Biochemist: The target is the putative type IV secretion lipoprotein VirB7 from Flavobacteriaceae: MKKIFLLFFSLALLTSCSSDDDGGTSGDDKILGKWFVTEINNTGAFPIEINDCNRQSFIDFKSDFTADSALYAEENGECNVDNSENDDWSSLGDSRYRFVIPFEGIGAQAGRADFNADLTEFIFYPDFLAGQNTNIVFEKR

The starting binder is a nanobody: QVQLQESGGGLVQAGGSLRLSCAASGNTDSIKFVGWYRQAPGKEREFVAAIIKTGITMYADSVKGRFTISRDNAKNTVYLQMNSLKPEDTAVYYCASNGLEYWGQGTQVTVSS

Predicted complex (target, then binder):
Amino acid sequence: MKKIFLLFFSLALLTSCSSDDDGGTSGDDKILGKWFVTEINNTGAFPIEINDCNRQSFIDFKSDFTADSALYAEENGECNVDNSENDDWSSLGDSRYRFVIPFEGIGAQAGRADFNADLTEFIFYPDFLAGQNTNIVFEKR
Amino acid sequence: QVQLQESGGGLVQAGGSLRLSCAASGNTDSIKFVGWYRQAPGKEREFVAAIIKTGITMYADSVKGRFTISRDNAKNTVYLQMNSLKPEDTAVYYCASNGLEYWGQGTQVTVSS
């Protein structure tokens, strides 16, 4: 019974899934890929320090305008994933983006991303801290 | 949808205190972030203070030590306690939520010398 059922599911899924995946993509955007939060600068307004645990936190931007993110936090002396999500991101033009910052409770924020020449780092200037020189450094590994 | 309404503004002498309130209604369970912003005449809107769902608070350097943000979850209200007020704190104060998507109408604070 299970083997016959699996064969029918496999055939149905192959015929329906393989032919129509033509949704919009971000194709060649500089932000694509997995980026880790490694620094938060000018933290006067932002009381979070990067440490050995939370520097494992990341966001992985996919070409279909979704992103997987994970926040790592220390709990009882152990470093674990505290939260992981799949959410939308968008390009706003002029090197501006909107995405969920991998930090507890902040949610999606818009801002400017300044990429270095070899695309191994960008510095994010979030709009919600406008007038404060706070920035968040993301690194590709 | 979330609606935000500020109250508690007014005229106060330098060195005085005011408490602003930001009352939220509608889909309040979706609120992750509440921030206070201010805009003085001829200036751009600037960040003042924020509180996130986890209870972490944030303050602009210009208000740190003088202003305190707090939250009453039972009332769906965020407060900004403003102490040791200065004439440069004169502005319209706005609360905003969730990536600055929802804004109140603002409340005027005027600090006289």

Numbering each chain sequentially, how does it sit?

Structural biologist: Every structure and outcome here is a computed prediction, with no laboratory measurement behind it. The binder's Phe33, Met58 and Leu100 gather around target Phe128, whose backbone hydrogen-bonds to framework Tyr37. Binder Phe47 lies against target Leu129 and Gln132, with a backbone hydrogen bond to Ala130. In CDR2, Ile52 meets target Gly105, Thr54 meets Glu104, and Met58 also covers Ala45 and Phe46. Framework Lys64 hydrogen-bonds to the target's Gly44 backbone. This design is our reference.

Biochemist: With T57V and M58F, does it attach better?

Structural biologist: No, it is predicted to attach about as before, so the reference stays. Binder position 57 only grazes target Pro47 either way. Phe58 keeps methionine's contacts and adds Pro47 and Ile106, while the binder's Ile52 trades Gly105 for Glu104. A ring seems to fit this greasy patch without net benefit.

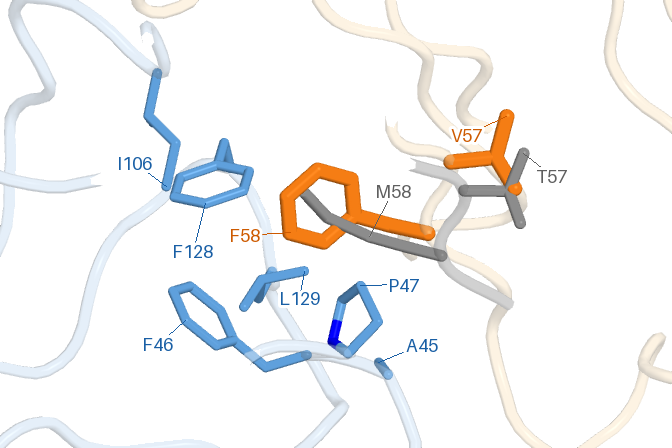
M58F and T57V, with old side chains gray, new ones orange and target residues blue, including Phe46, Pro47, Ile106 and Phe128. Only one of the repeated predictions is pictured each time, with dashes for its possible hydrogen bonds; the text goes by what most predictions agree on, which may be fewer bonds.

Biochemist: Explain what G99R and L100V do to binding.

Structural biologist: They severely impair predicted binding, leaving no reliable pose. In CDR3, Gly99 lies close to target Arg98, Ala108 and Gln109, and Leu100 rests on Asp127 and Phe128. A bulky positive side chain near Arg98 could be unwelcome, though the pair doesn't separate the causes.

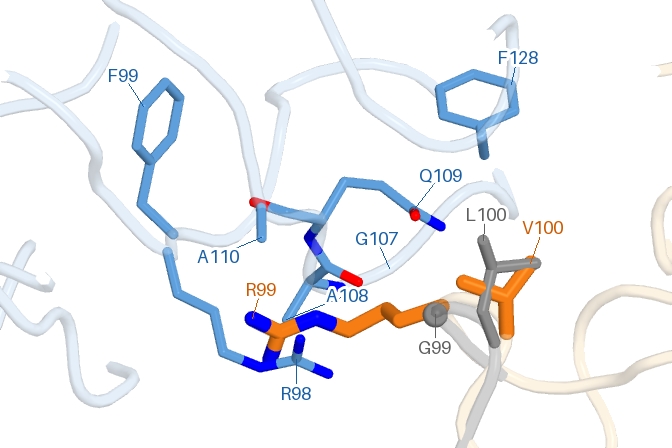
G99R and L100V, overlaid on the reference pose near target Arg98, Gln109 and Phe128.

Biochemist: Do F33Y and T54L reduce binding?

Structural biologist: Yes, drastically in the prediction, which finds no convincing placement. Tyrosine adds a hydroxyl where CDR1's Phe33 meets target Phe128, and leucine puts hydrocarbon beside the charged Glu104. Either might be costly.

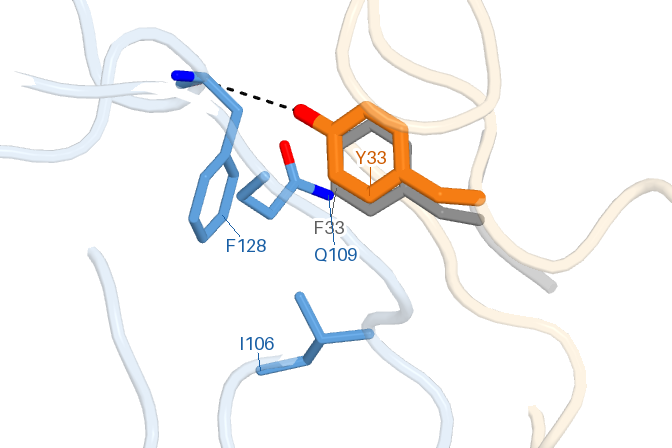
F33Y beside target Ile106, Gln109 and Phe128.

Biochemist: K32Q and Y59W: keep or toss?

Structural biologist: Either, as computed binding is about the same; we retain the reference. Binder Lys32 brushes target Gly105, and glutamine extends that light touch to Ile106 and Gly107. Trp59, like tyrosine, only skims Gly44 and Ala45. Both positions look peripheral.

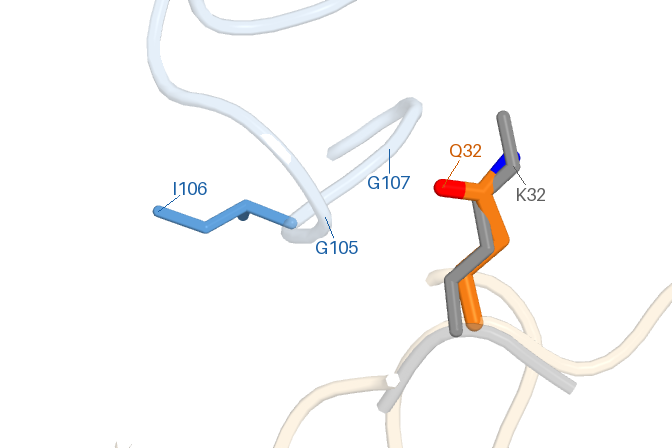
K32Q near target Gly105, Ile106 and Gly107.

Biochemist: Does it attach better after M58W and L100I?

Structural biologist: No, it is expected to attach less well. Trp58 adds target Pro47 to methionine's contacts, but Ile100 loses leucine's hold on Asp127 and Phe128, and the backbone bond from binder Phe47 to target Ala130 disappears. The large indole may nudge the binder out of register.

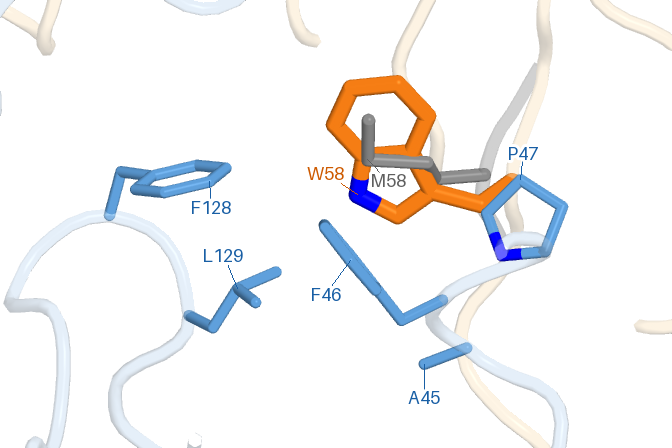
M58W among target Ala45, Phe46, Pro47 and Phe128.

Biochemist: What do I52S and Y59F do?

Structural biologist: They greatly weaken modelled binding, and the pose becomes uncertain. Serine removes most of the hydrocarbon that binder Ile52 lays against target Gly105, while Phe59 drops a hydroxyl at the interface's edge. I suspect the lost packing, but neither mutation is isolated.

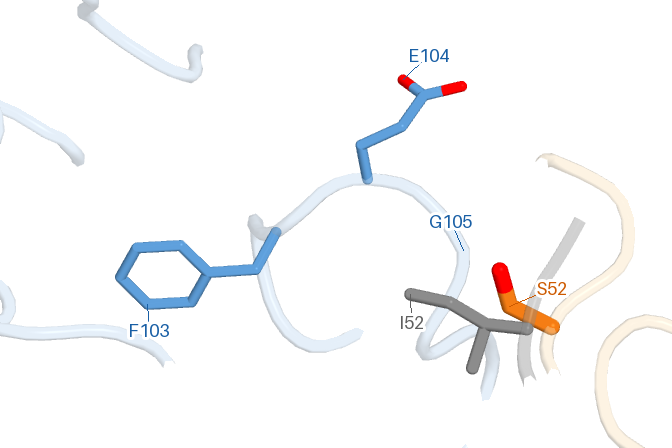
I52S near target Phe103, Glu104 and Gly105.

Biochemist: Do G99N and L100H reduce binding?

Structural biologist: Yes, predicted binding falls. Asn99 presses on target Gln109 and Ala110, closer contact than glycine makes, but His100 keeps only Asp127 and lets go of Phe128. A polar ring may be a poorer neighbour for that phenylalanine than leucine.

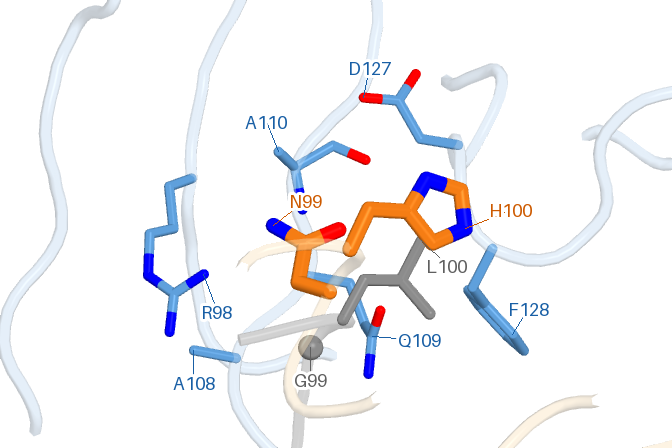
G99N and L100H with target Gln109, Ala110, Asp127 and Phe128.

Biochemist: Keep or toss I56F and L100V?

Structural biologist: Keep; computed binding improves, and this variant becomes the reference. In CDR2, Ile56 hardly reaches target Pro47, whereas Phe56 sits against it, a common pairing of aromatic and proline rings. Val100 has only light contact with Asp127 and Phe128. Elsewhere, binder Phe33 gains target Ile106 and Phe47 gains Ala45. The new ring is a plausible cause, though the mutations share the credit. Valine's presence here also points to Arg99 in the G99R and L100V variant.

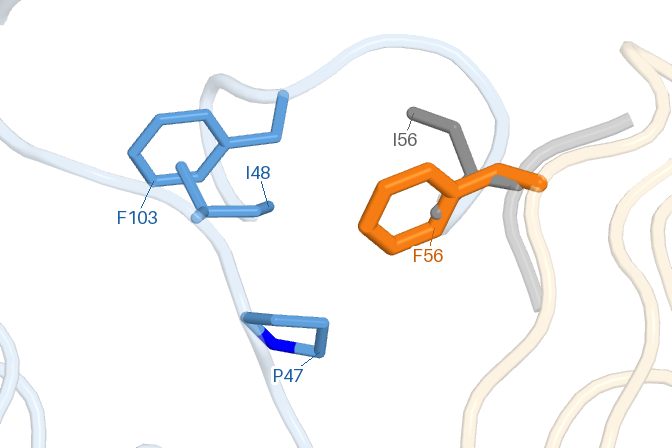
I56F beside target Pro47, Ile48 and Phe103.

Biochemist: From there, do F33L and Y59R make it attach better?

Structural biologist: No, the prediction is about level, so neither carries forward. Leu33 preserves the packing on target Ile106 and Phe128, suggesting that aromaticity is optional there. Arg59 stays marginal beside Gly44 and Ala45. A salt bridge appears between binder Glu101 and target Arg98, without overall gain.

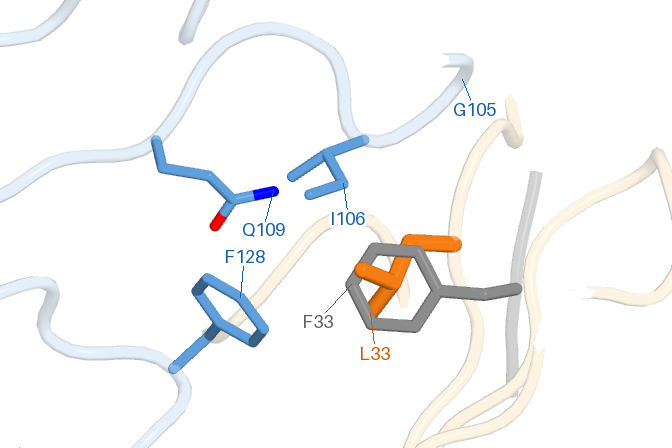
F33L with target Ile106, Gln109 and Phe128.

Biochemist: Explain the effect of F33Y with Y59F.

Structural biologist: Predicted binding is badly impaired, with no dependable pose. Binder Phe33 lies against target Ile106 and Phe128, where a hydroxyl could be buried without a partner. Position 59 barely engages the target and tolerates tryptophan and arginine, so Tyr33 is the likelier cause. Still, both variants containing Phe59 also lose their pose.

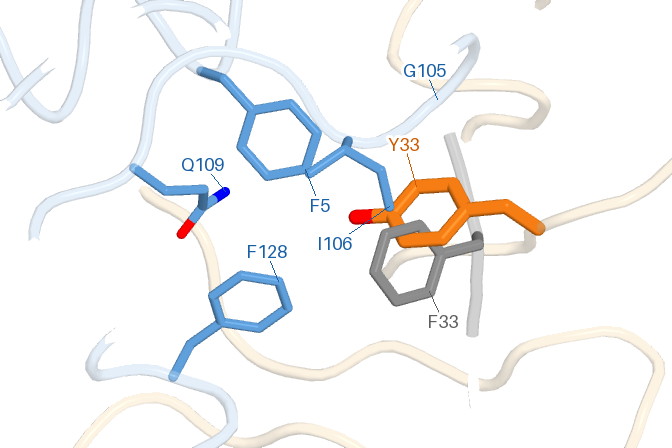
F33Y near target Gly105, Ile106 and Phe128.

Biochemist: Does F33L with T54L reduce binding?

Structural biologist: No, modelled binding holds, and the reference stands. Leu33 again covers target Ile106 and Phe128, and Leu54 just brushes Glu104, as threonine does in this reference. That tolerance further implicates Tyr33 in the F33Y and T54L variant.

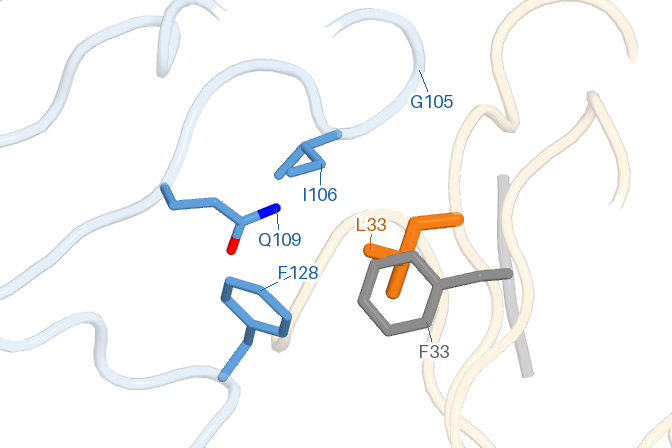
F33L next to target Gly105, Ile106 and Phe128.

Biochemist: F33T and T54R: keep or toss?

Structural biologist: Toss; expected binding is much worse. Thr33 retains target Ile106 but loses Phe128, probably because it is too short. Arg54 offers a charge opposite to Glu104's, yet scarcely touches it and forms no salt bridge.

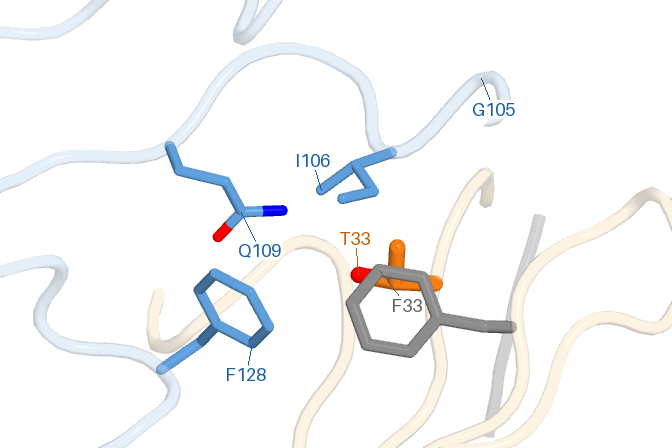
F33T beside target Ile106, Gln109 and Phe128.

Biochemist: Does it attach better with T54Y and F56W?

Structural biologist: No, less well by the prediction. Tyr54 makes firmer contact with target Glu104, and binder Met58 picks up Pro47, but Trp56 leaves Pro47 for Ile48. Giving up that ring pairing, or crowding CDR2 with larger side chains, may outweigh the additions.

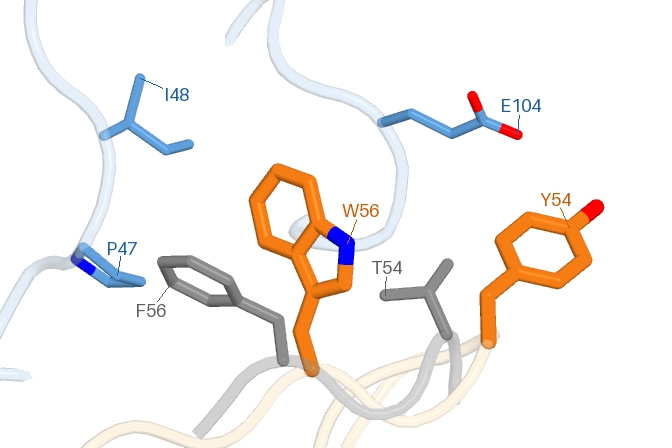
T54Y and F56W with target Pro47, Ile48 and Glu104.

Biochemist: What do I52Q and N98H do to binding?

Structural biologist: They sharply impair computed binding, and no trustworthy pose emerges. Glutamine replaces the binder's nonpolar Ile52 against target Gly105, and histidine enlarges CDR3's Asn98, which lightly touches Gln109. Together with the serine variant, this suggests position 52 dislikes polar side chains, though each comes with another mutation.

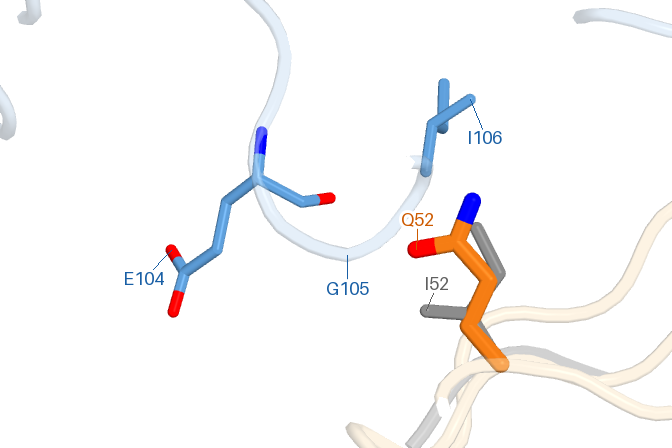
I52Q, superimposed on the reference pose by target Glu104, Gly105 and Ile106.

Biochemist: Do I52V and E101D reduce binding?

Structural biologist: No, they increase predicted binding, giving a new reference. Val52 stays nonpolar but trades isoleucine's packing on target Gly105 for light contact along Glu104, Gly105 and Ile106. In CDR3, Glu101 has no persistent partner, whereas Asp101 forms a salt bridge with target Arg98. The shorter acid may hold its charge in a better place. However, the Glu101 bridge seen earlier comes with no net gain, so valine may matter too.

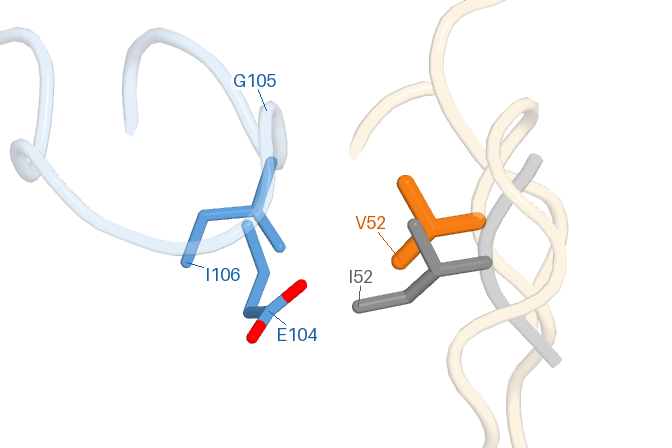
I52V alongside target Glu104, Gly105 and Ile106.

Biochemist: Which design is best overall?

Structural biologist: That one, carrying I52V, I56F, L100V and E101D: QVQLQESGGGLVQAGGSLRLSCAASGNTDSIKFVGWYRQAPGKEREFVAAIVKTGFTMYADSVKGRFTISRDNAKNTVYLQMNSLKPEDTAVYYCASNGVDYWGQGTQVTVSS

Its predicted binding is far better than the starting design's, and its interface is confidently modelled. Binder Phe56 now nestles against target Phe46, Pro47, Ile48 and Glu104, and both Phe33 and Tyr37 pack on Phe128.

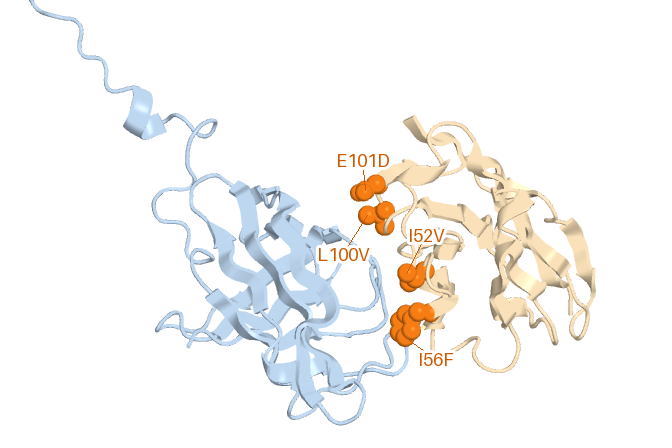
The whole final complex, with the target pale blue, the binder pale orange and side chains that differ from the start as orange spheres.

Biochemist: So what does this target want from a binder?

Structural biologist: The predictions favor well-fitted hydrophobic side chains on its loops: phenylalanine or leucine at binder position 33 against target Ile106 and Phe128, phenylalanine at 56 against Pro47, and methionine or phenylalanine at 58 over Ala45 and Phe46. They favor valine at 52 and 100, and aspartate at 101 facing target Arg98. The framework's Tyr37, Phe47 and Lys64 supply hydrogen bonds to the target backbone, though no variant tests them.

Since the mutations come in pairs, the warnings are inferences. The predictions argue against tyrosine or threonine at 33, polar residues at 52, tryptophan at 56 or 58, and replacing Gly99, especially with arginine. Added contact alone is no guide, because several variants gain some while their predicted binding stalls or falls.